Student: The starting design is a 94-residue minibinder against the biotin carboxyl carrier protein of acetyl-CoA carboxylase from Lactobacillales.

Target: MKTYEIDVNGKVYHVKVKEISPDQIPQTPASAAAPPVATAAPVKTVGEVGIEAPMAGTILEVKVKVGDTVQKGQTIAILEAMKMENEIVAPADGTITAVHVTASQAVESNQPIVSM

Binder: SNGRIVIAAELEVEFPNGIVVEAVGRLEADMDDDDRPRSVIEPFPSNDDVSQDDINRAMEIAMAVLYFILIKRKKGDDDANTAKIEDFTVTLIN

A model of the two together, with the target as the first chain:
């Protein structure tokens, strides 16, 4: 386990990193347990969930269309940032209700990419 | 291609105010290829009041840390324990 310190404009974060086997990433076993968020009932609400760009960059590919069903952890778009191709994944199961970006589009941090 | 690098890690991102966001990250790259690595971060907000902005910030930090690890892996004997990636200054403490 290694510890990193990240300084962003005078704010200091600490990150502990434990390398794991690449072949042992579980599918979605923790979705029901690990994010036991508050009061959410099992399957209950229709709410638009906005999936936002976590940072500024360029959309390389959008893998979903309005009407597509997706599962938690499914890649919906590829964002180029920090000299990397970053896969943007669905935070939950759902159906895509809107796509706000296209391939080759520049985006800002927290800019909406997809609604579901 | 030969020399494929895969980094997978569990990350705990501790904010200055004490909020902790856990995540699992994966980064793949070719050792001999200058093409951009591919990454995915899946955050696990804890049971606290973690906002979407906090989650997004944690994902940025995780991406920067994974990229730093990749650079060190590719360079091998690079003795730099700190690097600046965008506005992020990443330092290996141990």
């Amino acid at each position: 386990m290694k510890t990193y310190e990240i300084d962003v404009n005078g704010k200091v974060y600490h990150v502990k990193v434990k390398e794991i086997s690449p072949d042992q990433i579980p599918q979605t076993p923790a979705s029901a347990a690990a994010p036991p968020v508050a009061t959410a009932a099992p399957v209950k609400t229709v709410g638009e969930v906005g999936i936002e760009a976590p940072m500024a960059g360029t959309i390389l590919e959008v893998k979903v269309k309005v009407g597509d069903t997706v599962q938690k952890g499914q890649t919906i778009a590829i964002l180029e940032a920090m000299k990397m191709e970053n896969e943007i994944v669905a935070p939950a199961d759902g159906t895509i209700t809107a796509v706000h970006v296209t391939a080759s589009q520049a985006v800002e941090s927290n800019q909406p990419i997809v609604s579901m | 291609s030969n020399g494929r690098i895969v980094i997978a890690a569990e990350l705990e991102v501790e904010f200055p105010n004490g909020i902790v966001v856990e995540a699992v990250g994966r980064l793949e790259a070719d050792m001999d290829d200058d093409d951009r690595p591919r990454s995915v971060i899946e955050p696990f907000p804890s049971n606290d009041d973690v906002s979407q902005d906090d989650i997004n910030r944690a994902m940025e930090i995780a991406m920067a840390v994974l990229y730093f690890i990749l650079i060190k892996r590719k360079k091998g004997d690079d003795d730099a324990n700190t690097a600046k990636i965008e506005d992020f200054t990443v330092t290996l403490i141990n």

How does it sit?

Tutor: Three binder strands pair with the target's backbone, along target H14 to I20, E85 to E87 and T3 to D7. A binder helix lies against target Y4, I6, P54 and M82. These structures and all binding effects are predictions; nothing here has been made or measured.

Student: Which way does affinity move with E to D at position 10, P to M at 16, R to W at 26 and R to M at 57?

Tutor: Downward, by prediction, so the start remains our template. The shorter D10 loses target I20, and M16 keeps target V12 but loses K11 and Y13. W26 reaches target P29, while M57 retains target Y13. Thinner packing may explain the decline, though no mutation is isolated.

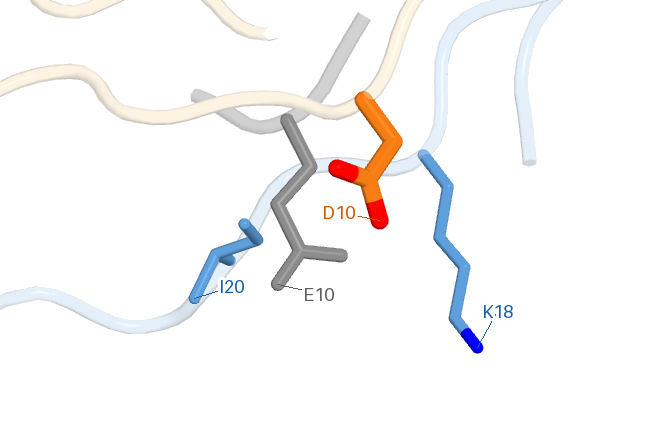
E to D at position 10 near target K18 and I20, with the old side chain gray, the new orange and target residues blue. Each close-up shows one of several predicted models, with close polar atoms joined by dashes; the text counts only contacts that most of the models share.

Student: After I to M at position 69, how well does it bind?

Tutor: About as well, the prediction says, so the template stays. Flexible methionine trades target Y4 for V17 and E19, apparently an even exchange.

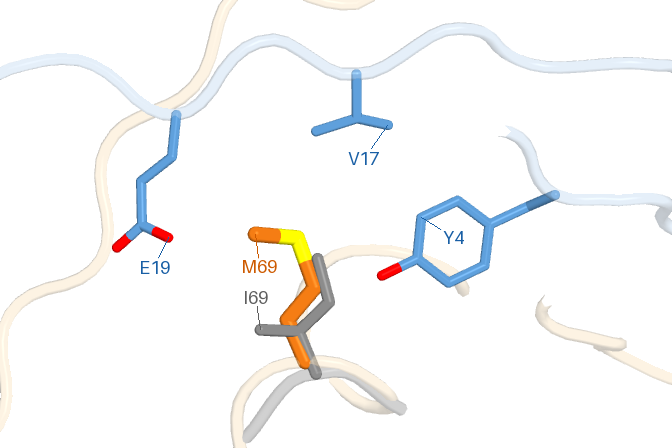
I to M at position 69, with target Y4, V17 and E19.

Student: Is the interaction reinforced by A to V at position 8, R to I at 36, P to E at 37 and Y to L at 67?

Tutor: No, it is predicted to be undermined, and the template stands. V8 adds target P26 and L67 adds target M82. However, I36 loses the salt bridge to target E80, and both I36 and E37 let go of target M84, which may outweigh the gains.

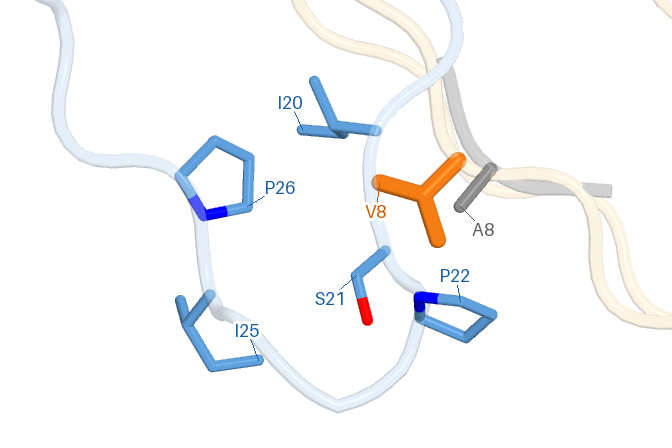
A to V at position 8, with target I20, P22 and P26.

Student: Where does affinity go with E to K at position 14, R to W at 38, R to D at 57 and R to H at 73?

Tutor: Downward, as modelled, so this candidate is dropped. K14 keeps target H14, but W38 replaces salt bridges to target E85 and E87 with packing and a hydrogen bond. H73 loses the bridge to target E19, and D57 leaves target Y13. Removing arginines plausibly suits this acidic surface poorly.

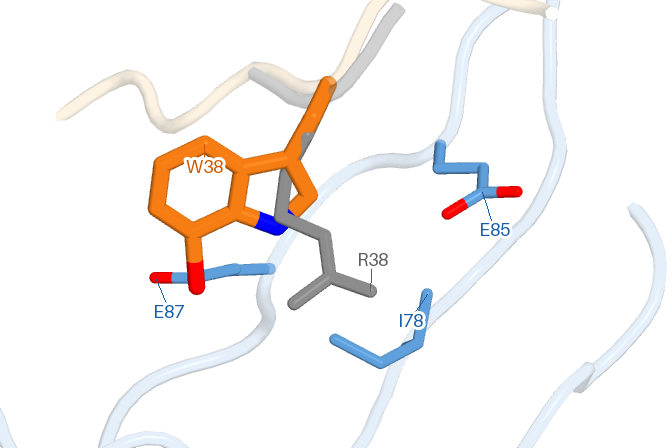
R to W at position 38, with target E85 and E87.

Student: How well does it bind after E to F at position 14, V to I at 24, E to H at 42 and Y to W at 67?

Tutor: Better, by prediction, and this becomes the template. F14 adds packing against target K16. Two previously idle positions engage: I24 meets target I25, and H42 meets target G73 and V89. W67 keeps target M84. Broader packing probably helps, but the credit belongs to the group.

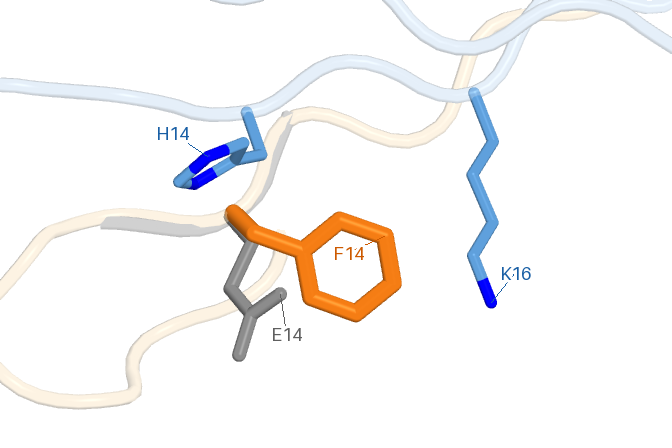
E to F at position 14, with target H14 and K16.

Student: Does R to K at position 73 reinforce the interaction?

Tutor: No, predicted binding is left as is, and so is the template. Lysine preserves the positive charge and the salt bridge to target E19.

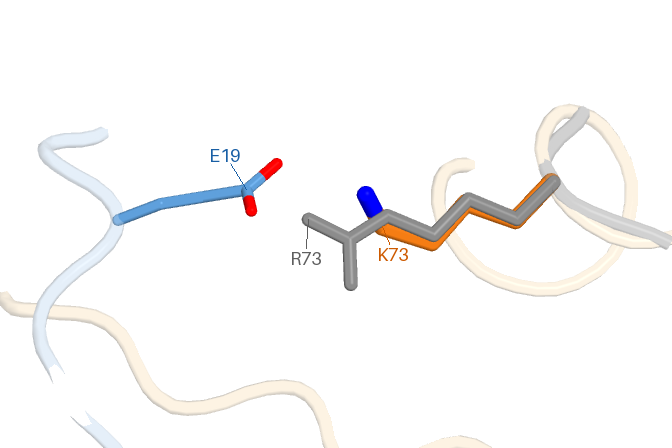
R to K at position 73, with target E19.

Student: Which way does affinity move with R to S at position 36, N to I at 56, L to F at 92 and I to Y at 93?

Tutor: Downward, as computed, so we keep the template. S36 swaps the bridge to target E80 for a hydrogen bond to target K83's backbone. Nonpolar I56 loses the hydrogen bond to target N110, and Y93 loses backbone pairing with target T3. F92 retains target K2 and Y4. The lost polar links are plausible causes.

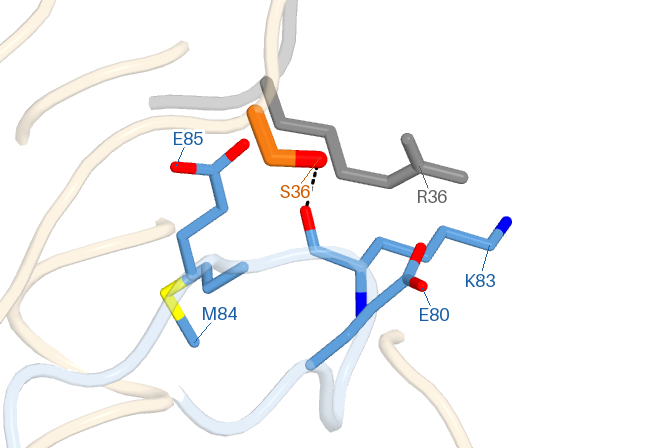
R to S at position 36, with target E80, K83, M84 and E85.

Student: After F to D at position 14, how well does it bind?

Tutor: It is expected to bind about as well, leaving the template unchanged. Aspartate keeps the backbone bond to target H14 and replaces packing against target K16 with a salt bridge. Either chemistry seems acceptable.

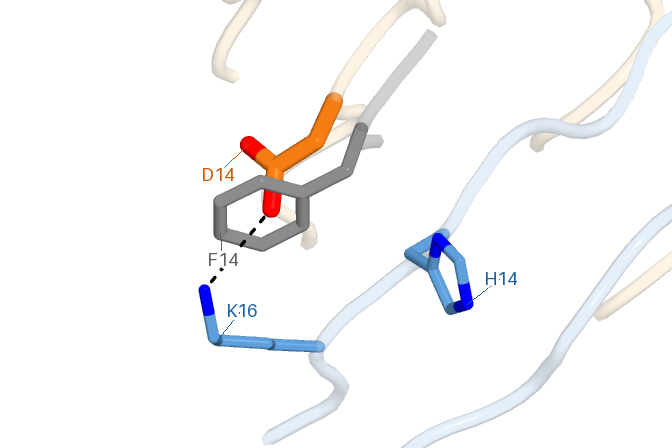
F to D at position 14, with target H14 and K16.

Student: Is the interaction strengthened by F to H at position 88?

Tutor: Yes, by prediction, and this candidate becomes the template. Histidine touches target I6, V8 and M82 just as phenylalanine does, so its own contacts don't explain the gain. The smaller ring may let other residues settle: binder A64 now touches target M82, and binder E86 hydrogen-bonds to that methionine's backbone.

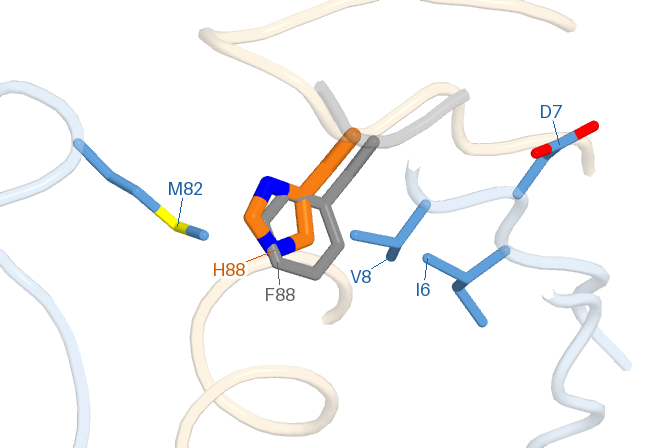
F to H at position 88, with target I6, V8 and M82.

Student: Where does affinity go with E to R at position 10?

Tutor: Nowhere, as modelled, and the template stays. Packing against target I20 disappears, but the backbone bond to target K18 survives the charge reversal, suggesting that strand pairing matters more here.

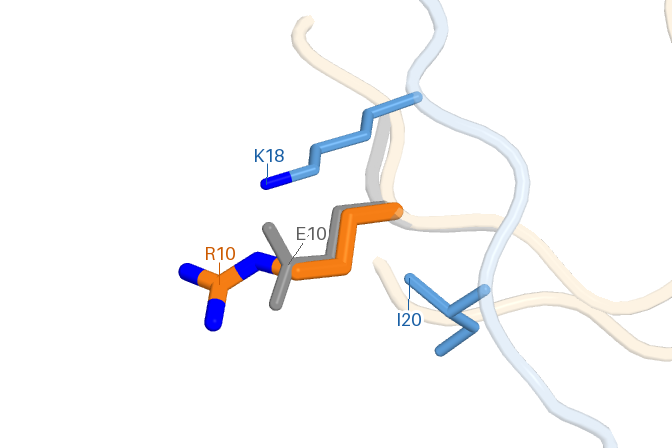
E to R at position 10, with target K18 and I20.

Student: How is binding after E to D at position 86?

Tutor: Much the same in prediction, so the template holds. The shorter aspartate loses the hydrogen bond to target M82 and only grazes it. That bond therefore seems dispensable, and a doubtful explanation for the benefit of binder H88.

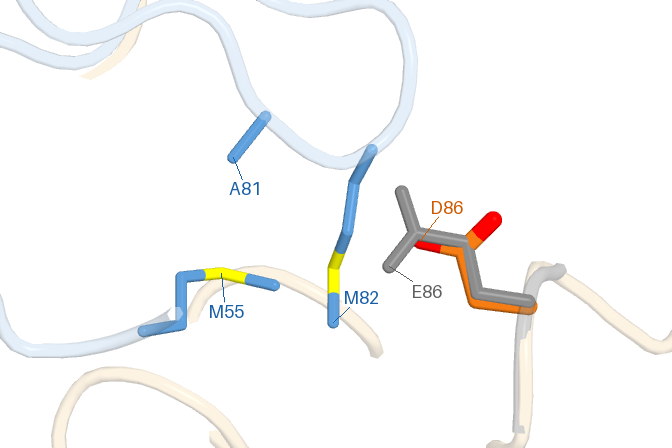
E to D at position 86, with target M55, A81 and M82.

Student: Is the interaction reinforced by V to I at position 6, A to N at 9, R to M at 36 and D to E at 53?

Tutor: No, it is predicted to stay as is, and we retain the template. I6 keeps target P22, and N9 settles against target V17. M36 loses the bridge to target E80, while E53 escapes the like charge of target E52. These effects may cancel.

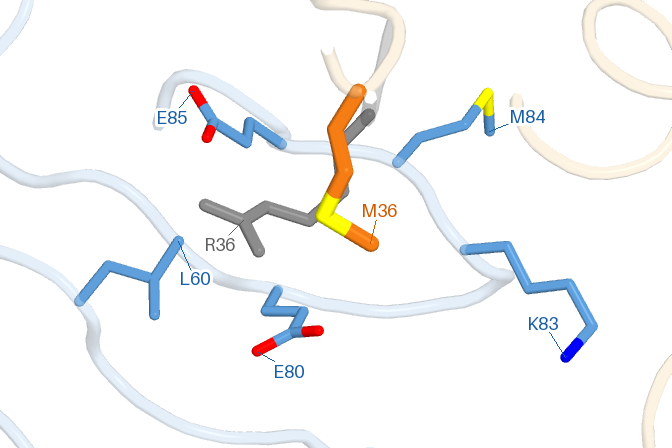
R to M at position 36, with target E80, K83 and E85.

Student: Which way does affinity move with R to H at position 36, F to L at 44, D to A at 48 and I to M at 69?

Tutor: Upward, by prediction, giving a new template. H36 keeps only target E85, giving up E80, K83 and M84. L44 and A48, like their predecessors, make no lasting target contact. M69 again trades target Y4 for V17 and E19, which alone is neutral in the starting design. The contacts don't explain this gain.

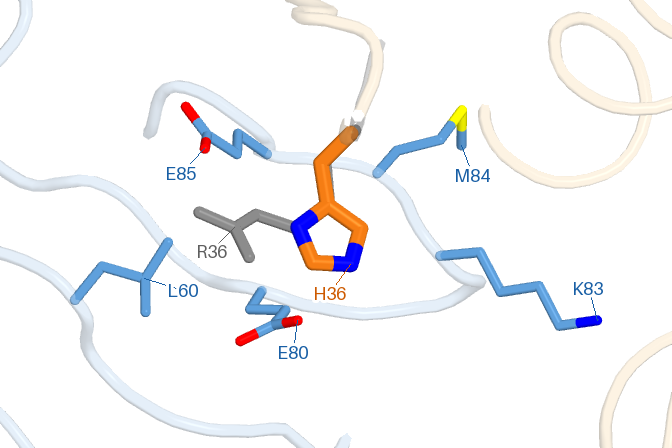
R to H at position 36, with target E80, K83, M84 and E85.

Student: After V to E at position 90, how well does it bind?

Tutor: Far less well, as computed, so the template stays. Valine rests against target I6, whereas glutamate finds no stable partner. Burying a charge beside a hydrophobic residue is costly, which probably disturbs the fit.

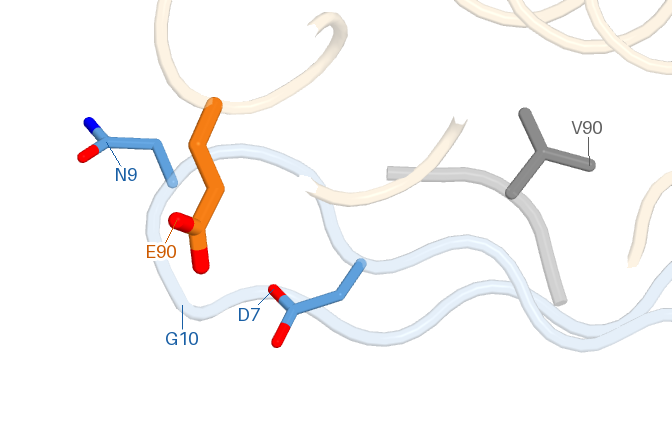
V to E at position 90, with the old binder overlaid on the new pose near target D7, N9 and G10.

Student: Does N to L at position 94 reinforce the interaction?

Tutor: No, it is predicted to be severely undermined, and the template stands. Asparagine hydrogen-bonds to target T3 through both backbone and side chain. Leucine's side chain cannot, and the backbone link goes too, suggesting that asparagine fastens the strand's end.

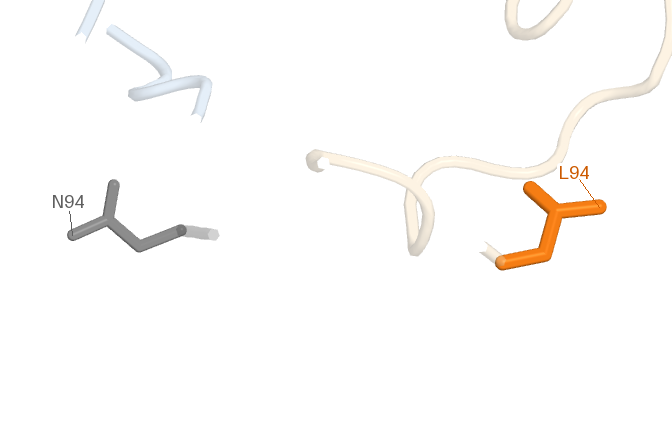
N to L at position 94, with the old binder overlaid on the new pose.

Student: Where does affinity go with N to R at position 56?

Tutor: Sharply downward, as modelled, so this candidate is dropped. Asparagine hydrogen-bonds to target E52 and N110 and touches target P54. Arginine loses all three, perhaps being too long for the site despite its complementary charge.

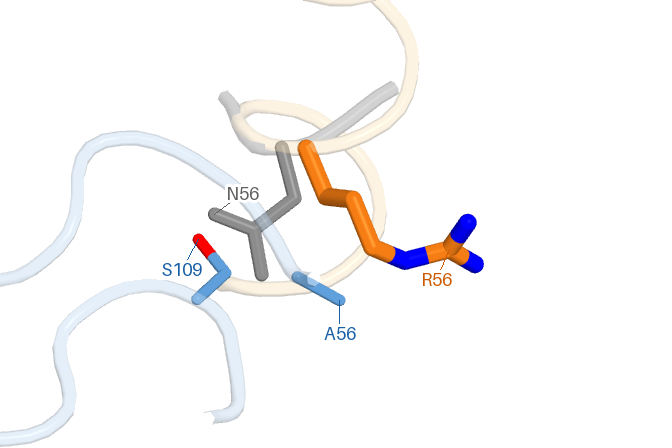
N to R at position 56, with the old binder overlaid on the new pose near target A56 and S109.

Student: Which design comes out best?

Tutor: The current template, predicted to bind far better than the start, with a confidently modelled interface. It carries F14, I24, H36, H42, L44, A48, W67, M69 and H88.

Final binder: SNGRIVIAAELEVFFPNGIVVEAIGRLEADMDDDDHPRSVIHPLPSNADVSQDDINRAMEIAMAVLWFMLIKRKKGDDDANTAKIEDHTVTLIN

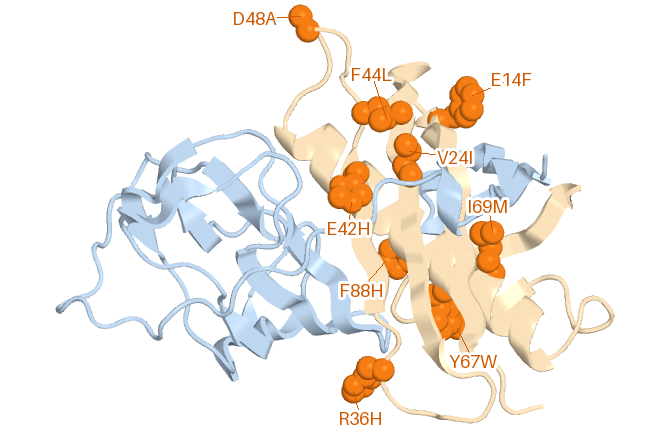
The final complex, with the target pale blue, the binder pale orange and mutated side chains as orange spheres.

Student: What does this target want from a binder?

Tutor: The predictions favor three paired strands and a helix offering hydrophobic side chains, such as binder I61 and V65. The clearest single-mutation evidence supports compact, hydrogen-bonding asparagines at binder positions 56 and 94, nonpolar valine at 90, and histidine over phenylalanine at 88. Grouped mutations more tentatively support packing from 24 and 42 and positive charges at 38 and 73.

Binder positions 10, 14 and 86 tolerate some change, and the salt bridge from 36 appears optional. Above all, the predictions argue against glutamate at 90, leucine at 94 and arginine at 56.